Variants of a helical minibinder against ribosomal protein bL17

The target is bL17, a protein of the large subunit of the bacterial ribosome. Its binding site is a helical surface where nonpolar side chains lie among polar and charged ones.

Target sequence: MRHRVAGRKLSRPTGHRLSMYFNLAAELLRHESIMTTEAKAKEARIMTDKMITLGKSGGLHSRRQALALLGDKKVVEKVFGELATRYANRSGGYTRVLKSGSRRGDGASMALLELVR

Starting binder, 91 residues: DPEIDSLIDTFEDLMGMLEKMREALQEEIDSTKERLKNPNLSRKERRDLEQLLREHKRSYRRIERRMRGVRKNFRLNLREAIQHARERAAQ

The two are predicted to dock like this:
């Protein structure tokens, strides 16, 4: 039986904790580098790849879907502008993962997730 | 029509992803509720689990909101693509 200790300390709530993969993807697109668990990094990469693909495709229809998912106009503008240009000639591999050891408390495998330049 | 096909493909891809995320969060919610049934939890442990449950439920609601938005946008996008195709055919 797996023991999952429930006593992991939570940060004070601000309503902006990035516990959902869309928020994590938005943070990655915004800051281009984030620290998270390996499990969350895997899901955030998938979301980020889909957003970059929408931006490369361009157009109003793709922009609408990206906004519905990311919820931040500035991030969408970056995805459809700067990032679309940056990745125009790359067909994938927009992110990289650097393993960063284990987190105290629950021992979760941590990773640095970054956009490839 | 390639434009319409692309919209359908994008919609199905995004909805499939959202459905998997919703399922994963439901599993986390159920697991957290089960852990809260332990009578031997300290006050701190119970408080931490209750906070975690609230965060999972909040995330679940955010996913559902996004699913509704993706559906709404798909219907709008599809209507516009059909109209655009009709206009091209009329030229």
């Amino acid at each position: 039986m797996r023991h999952r200790v429930a006593g992991r300390k939570l940060s004070r709530p601000t309503g902006h904790r990035l516990s959902m993969y869309f928020n994590l993807a938005a943070e990655l697109l915004r800051h281009e580098s984030i620290m998270t668990t390996e499990a969350k990094a895997k899901e955030a990469r998938i979301m980020t790849d889909k957003m970059i693909t929408l931006g490369k495709s361009g157009g109003l229809h793709s922009r609408r879907q990206a906004l519905a998912l990311l919820g931040d106009k500035k991030v969408v503008e970056k995805v459809f502008g700067e990032l679309a240009t940056r990745y125009a000639n790359r067909s994938g591999g927009y992110t990289r993962v650097l393993k960063s050891g284990s987190r105290r408390g629950d021992g979760a495998s941590m990773a640095l997730l970054e956009l490839v330049r | 029509d390639p434009e319409i096909d692309s919209l359908i493909d994008t919609f199905e891809d995004l909805m499939g992803m959202l459905e998997k995320m919703r399922e994963a969060l439901q599993e986390e919610i159920d697991s957290t509720k089960e852990r809260l049934k332990n009578p031997n939890l300290s006050r701190k442990e119970r408080r931490d689990l209750e906070q975690l449950l609230r965060e999972h439920k909040r995330s679940y609601r955010r996913i559902e909101r996004r699913m509704r938005g993706v559906r709404k946008n798909f219907r709008l996008n599809l209507r516009e693509a059909i109209q655009h195709a009709r206009e091209r055919a009329a030229q």

The site includes target residues F22, I46, M47, K50, H61, R64, Q65 and L69, which the binder meets with two helices. All structures and outcomes here come from prediction, not from measurement. Each variant is made from the best design so far, called the reference, and compared with it.

R62M replaces a helix 2 arginine that rests against target M20. Relative to the starting design, it is predicted to improve binding greatly. The methionine also lies against M20, and the binder shifts its pose. A neutral, flexible side chain probably suits this nonpolar neighbour better than a charged one. R62M is carried forward in the new reference.

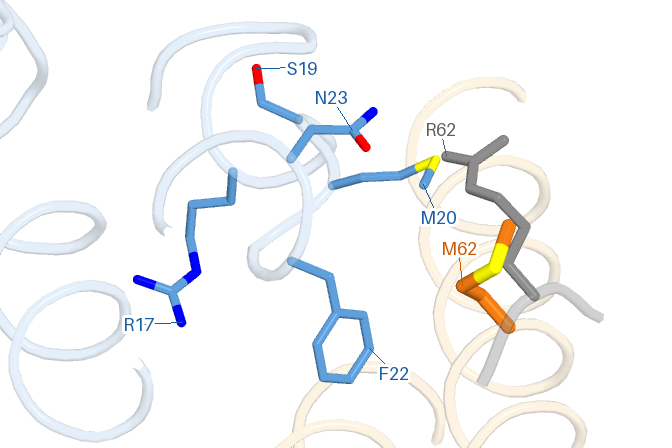
R62M near target M20, F22 and N23, with the old side chain in gray, the new one in orange and target residues in blue. Here and below, any dashes link polar atoms that lie close in one sampled model; the text follows the consensus of the predictions, so the two can differ.

R66K changes a helix 2 arginine that lies across target F22 and L69 and hydrogen bonds to the backbone of A68. After the mutation, predicted affinity is about the same. Lysine covers the same side chains and bonds to the backbone of L69 instead. Its long stem and positive tip seem to do much the same work. The reference keeps arginine.

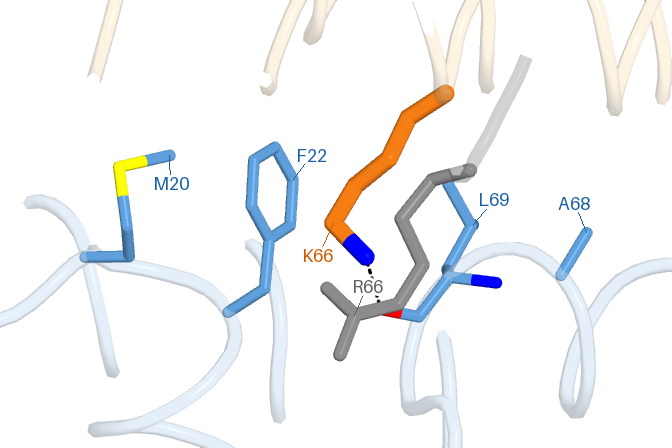
R66K beside target F22, A68 and L69.

N73D alters a helix 2 asparagine that touches target R64 and Q65, hydrogen bonding to the R64 backbone and to Q65. This is predicted to make a far poorer binder than the reference, with no reliable bound pose. Aspartate has a similar shape but cannot donate a side-chain hydrogen bond, which may be what this position requires. Asparagine stays.

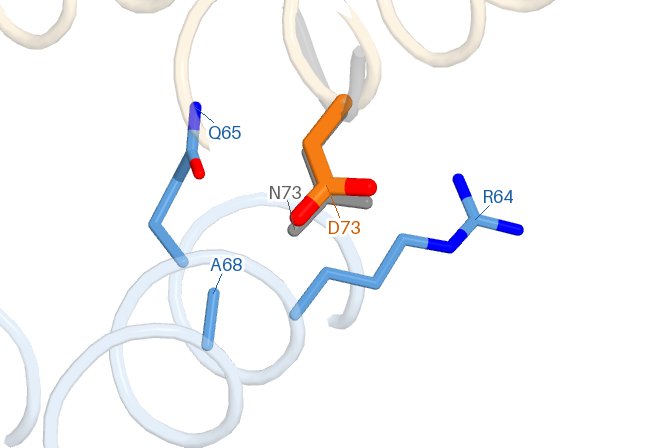
N73D laid onto the reference pose, with target R64, Q65 and A68.

R66W puts tryptophan in place of the arginine that spans target F22 and L69 and bonds to the A68 backbone. With it, the binder is expected to bind much less tightly. The variant cannot be placed on the target with confidence. A rigid, bulky ring probably cannot reach the backbone as arginine and lysine do, and the mutation is dropped.

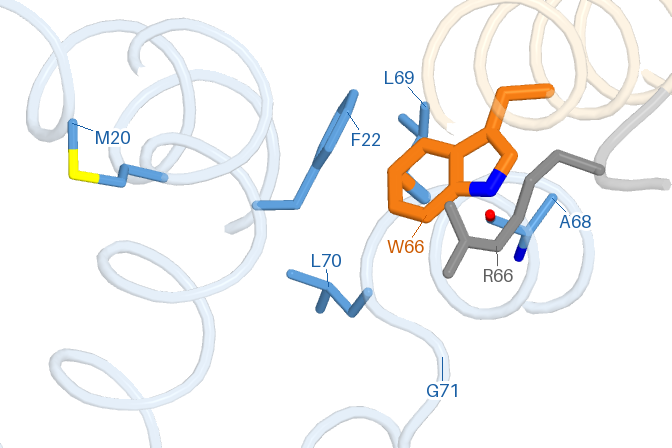
R66W among target F22, A68, L69 and L70.

L14E swaps out a helix 1 leucine nestled against target K50, Q65 and L69. Compared with the reference, the variant shows a large loss of computed affinity. No dependable pose emerges. The likely cost is burying a charge where leucine supplied nonpolar packing, even with a target lysine nearby. Leucine is retained.

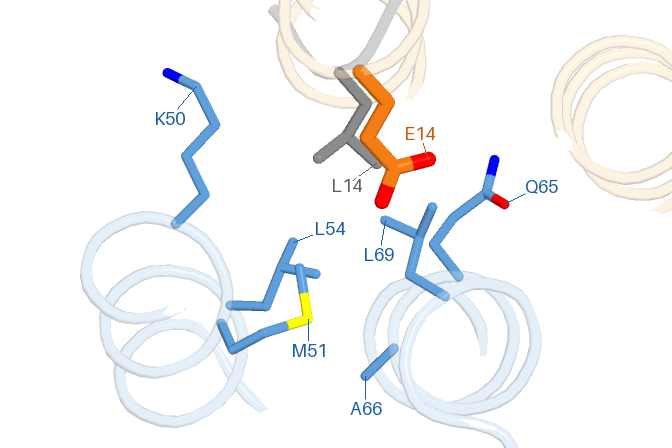
L14E laid onto the reference pose, with target K50, L54, Q65 and L69.

E3Q removes the charge from a glutamate near the start of helix 1 that only grazes target H61. Its predicted effect on binding is essentially nil. Glutamine brushes H61 just as lightly, so the charge appears to matter little at this edge of the interface. The reference is unchanged.

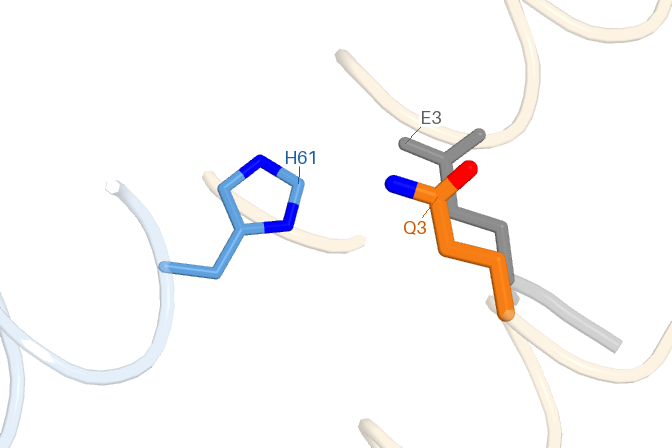
E3Q next to target H61.

N77S shortens a helix 2 asparagine that sits against target H61 and hydrogen bonds to its backbone and to R64. Afterwards, modelled affinity is about the same. Serine touches and bonds to H61, and the pose moves. Binder D48 and V70 gain packing against target L10 and Q65 respectively, while binder L76 loses target R64 and binder E80 loses its bonds to H61 and R64. These changes may roughly cancel. The mutation is not kept.

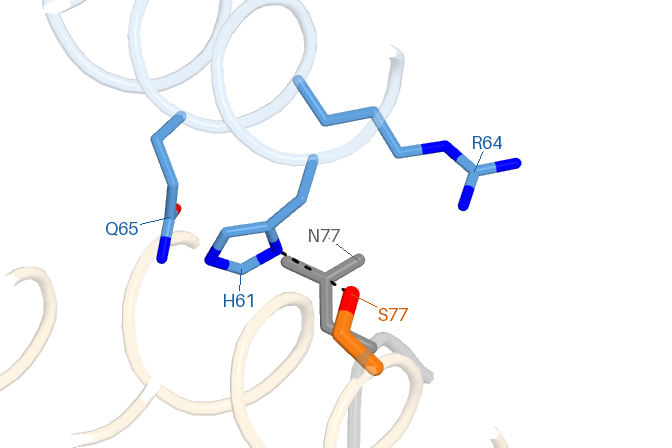
N77S with target H61, R64 and Q65.

L14Q substitutes a neutral amide for the leucine that contacts target K50, Q65 and L69. Against the reference, the prediction is a far poorer binder, without a trustworthy pose. Since glutamine fares badly as glutamate did, charge alone is an unlikely explanation, and the position seems to need a hydrophobic side chain. Leucine stays.

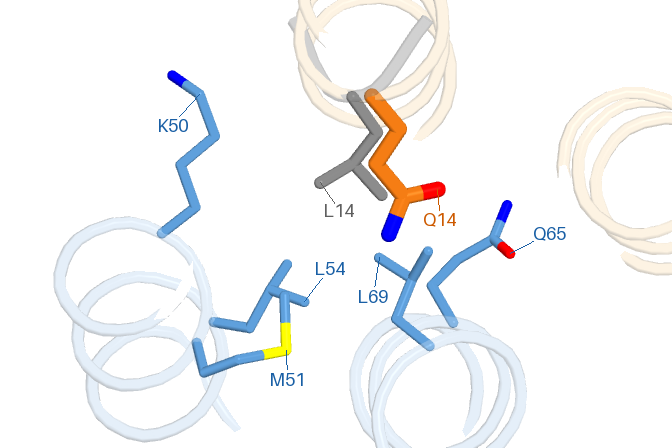
L14Q laid onto the reference pose, with target K50, Q65 and L69.

N77E brings a longer, acidic side chain to the asparagine position that bonds to target R64 and the H61 backbone. The variant is expected to bind far less tightly and is set aside. Its placement on the target is uncertain. Glutamate could in principle pair with R64, but it may be too long here, and it lacks the hydrogen bond donor that asparagine and serine share.

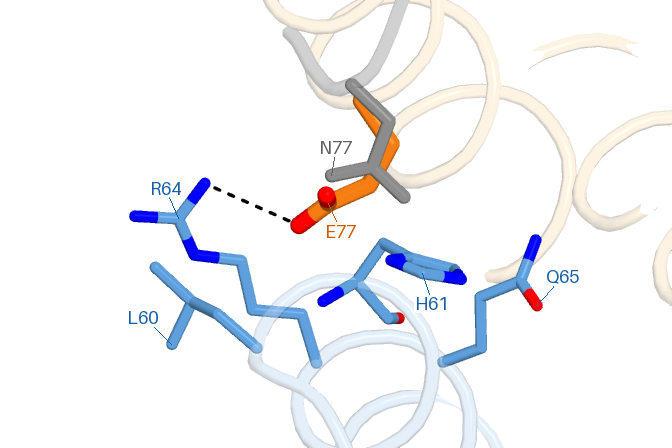
N77E near target L60, H61, R64 and Q65.

S59K lengthens a helix 2 serine that has no consistent contact with the target. In comparison with the reference, it shows a large predicted loss of affinity. Lysine reaches target L18 and M20. Elsewhere, contacts around target H61 rearrange, and binder N73 loses its hydrogen bond to target Q65. Extra positive charge facing a basic protein may be unfavorable, but the contacts do not clearly explain a loss this large. Serine stays.

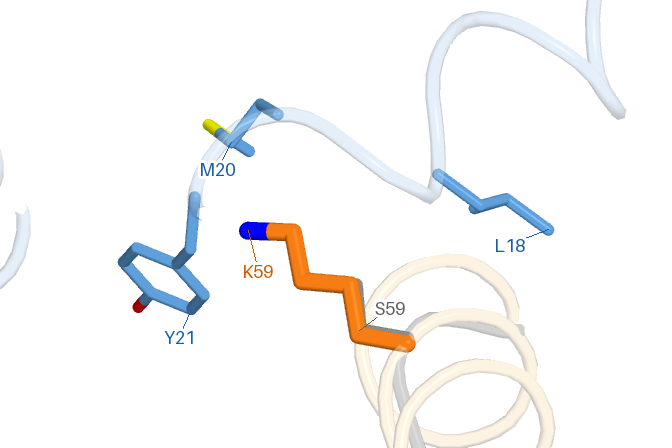
S59K with target L18, M20 and Y21, the old binder laid onto the new pose.

T10I replaces a helix 1 threonine that just reaches target L54. The mutation does essentially nothing to predicted binding. Isoleucine makes fuller contact with L54, a reasonable nonpolar pairing, but apparently one that adds little. The reference keeps threonine.

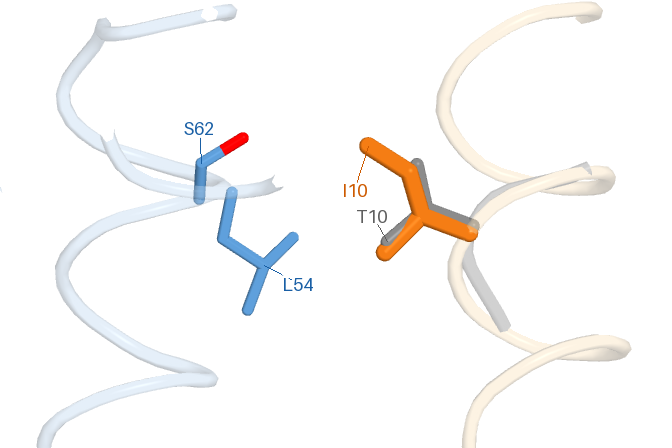
T10I with target L54 and S62, the old binder laid onto the new pose.

V70W enlarges a helix 2 valine that leans on target L69 while its backbone hydrogen bonds to target Q65. After this mutation, computed affinity is much lower, and no convincing pose is found. The binder helix runs close to the target here, probably leaving no room for tryptophan. Valine is retained.

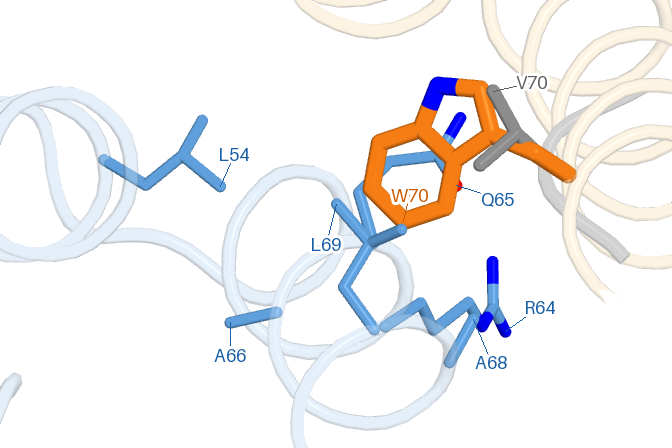
V70W laid onto the reference pose, with target Q65, A68 and L69.

L7V trims a helix 1 leucine that contacts target H61. It is predicted to give a better binder than the reference. Valine still meets H61, the pose adjusts, and binder E3 now rests against that histidine too. The shorter side chain may let this end of the helix settle closer. L7V joins R62M in the new reference.

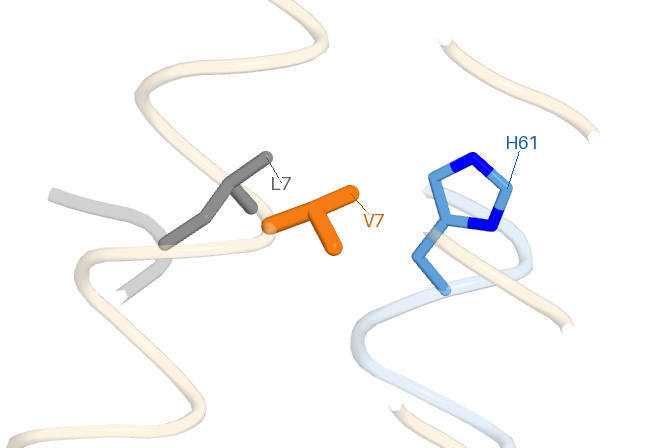
L7V beside target H61.

L25D puts an acid in place of a helix 1 leucine that makes no lasting target contact. With it, the binder is expected to bind less tightly. Aspartate makes no lasting contact either, though the pose changes, so direct contacts do not explain the result. Aspartate is a poor helix former and may unsettle the binder itself. The mutation is dropped.

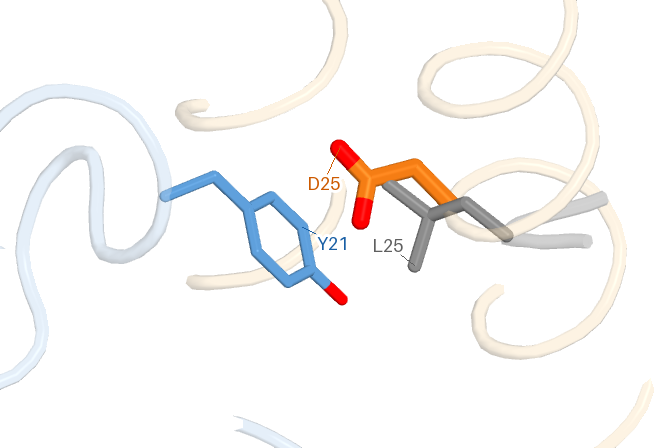
L25D with target Y21.

N77S is now made in the reference containing V7, where the asparagine still touches target H61 and bonds to its backbone and to R64. Compared with this reference, the variant shows a loss of predicted affinity. Serine touches H61 and bonds to both residues, but the pose shifts and binder E3 loses its packing on H61. The earlier neutral mutation may be undoing the fit that came with L7V. Asparagine stays.

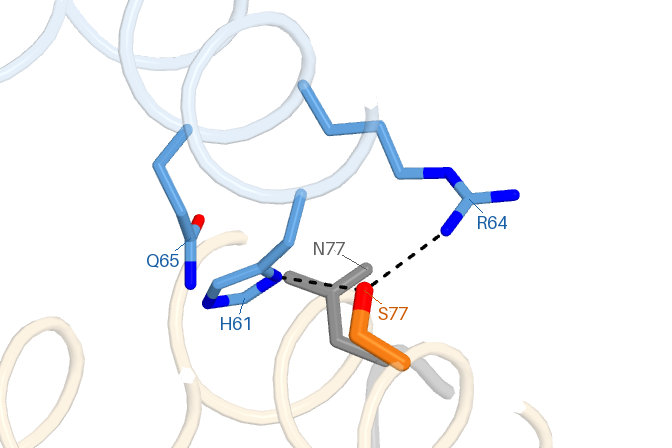
N77S beside target H61, R64 and Q65.

L25V places a smaller hydrophobic residue at the helix 1 leucine that lacks a stable target contact. Its modelled effect on binding is negligible. Valine likewise stays off the target. Taken with L25D, this suggests that nonpolar character matters more here than exact shape, perhaps for the binder's own fold. The reference is unchanged.

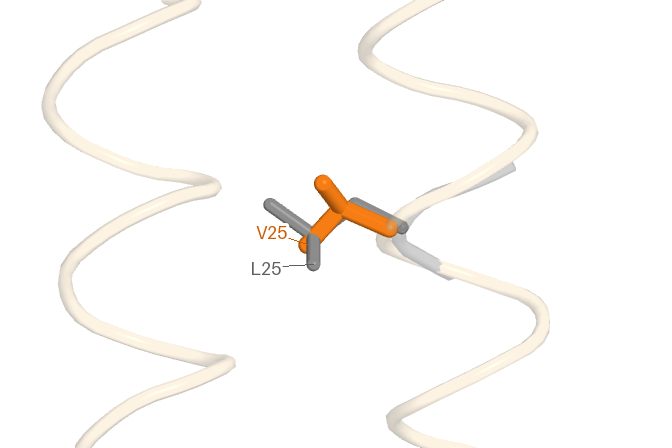
L25V, the old binder laid onto the new pose, with no target residue close enough to draw.

R66M exchanges the arginine that contacts target F22, L69 and the A68 backbone for a flexible, uncharged residue. This is predicted to leave a much poorer binder. In a shifted pose, methionine retains F22 but loses L69 and the backbone hydrogen bond. Because lysine was tolerated, a positive tip that donates hydrogen bonds is probably what is missing. Arginine is kept.

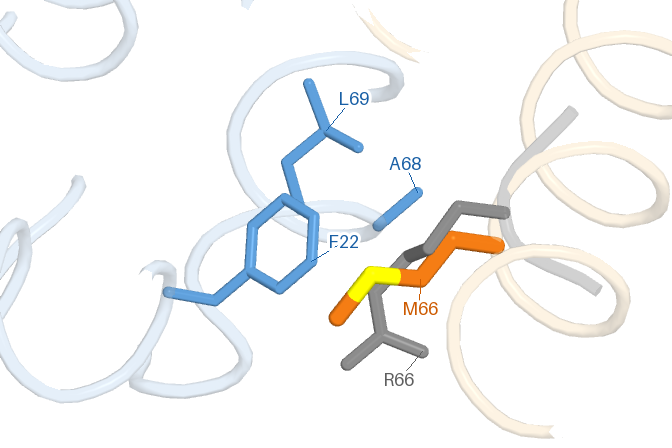
R66M with target F22, A68 and L69.

E80P replaces a helix 2 glutamate that forms a salt bridge with target R64. The variant is expected to bind far less tightly, and it has no well-defined pose. Proline removes the charge and also tends to break helices, and this variant cannot separate the two effects. Glutamate stays.

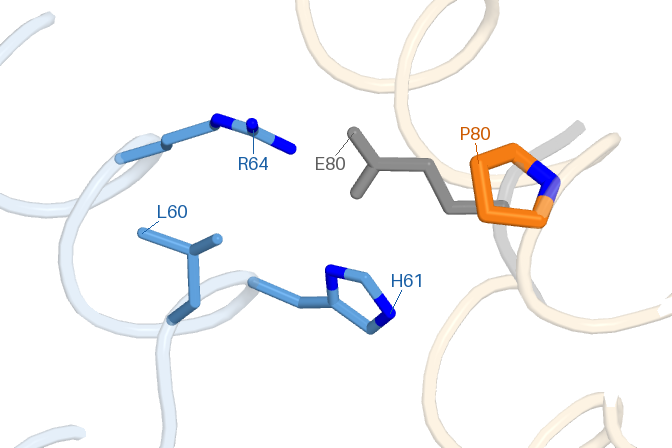
E80P laid onto the reference pose, with target L60, H61 and R64.

R66W is made in the reference containing V7, again replacing the arginine that covers target F22 and L69 and bonds to the A68 backbone. Relative to that reference, it shows a large loss of computed affinity. Tryptophan lies against both F22 and L69 in an altered pose, but the hydrogen bond is gone. Nonpolar packing alone seems insufficient here, and the mutation is not kept.

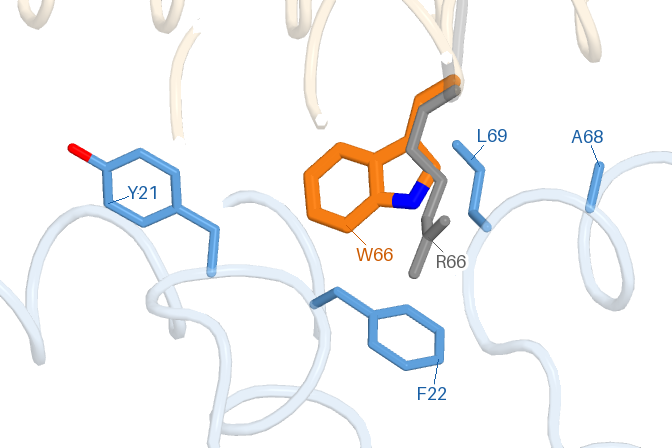
R66W with target Y21, F22, A68 and L69.

The best design overall carries R62M and L7V. It is predicted to bind far better than the starting design, with a confidently modelled interface.

Final binder: DPEIDSVIDTFEDLMGMLEKMREALQEEIDSTKERLKNPNLSRKERRDLEQLLREHKRSYRMIERRMRGVRKNFRLNLREAIQHARERAAQ

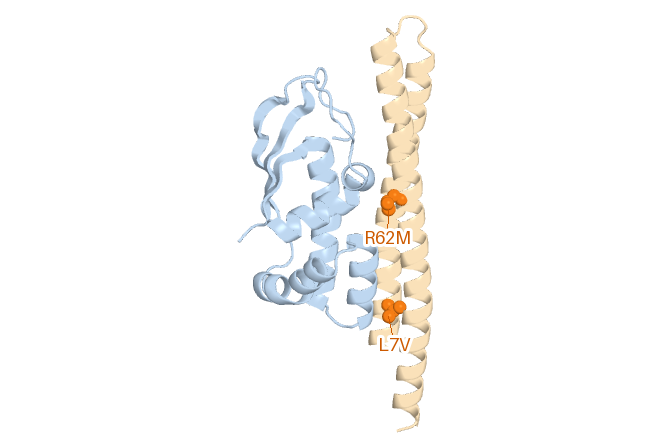
The final complex, with the target in pale blue, the binder in pale orange and the changed side chains, V7 and M62, as orange spheres.

The predictions favor a binder that covers the nonpolar part of the site with hydrophobic side chains. Binder L14, L18 and V70 gather around target L69, while binder M17 lies against target I46, M47 and K50. Methionine is strongly preferred to arginine at binder position 62, which in the final model joins binder I63 against target F22. At position 7, facing target H61, valine is preferred to leucine.

Around that patch, the predictions favor specific polar contacts. Binder position 66 does best with arginine or lysine, long enough to cross target F22 and L69 and able to donate a hydrogen bond to the backbone. Asparagines suit binder positions 73 and 77, where they bond to target H61, R64 and Q65, and serine at 77 is tolerated only in the earlier background. Binder D13 and E80 supply salt bridges to target K50 and R64 respectively.

On the binder, the predictions argue against polar residues at 14, acids at 25, 73 and 77, tryptophan or methionine at 66, tryptophan at 70, lysine at 59 and proline at 80. An added contact does not by itself improve predicted binding, and a nearby positive charge on the target is not enough to make an acidic side chain fit.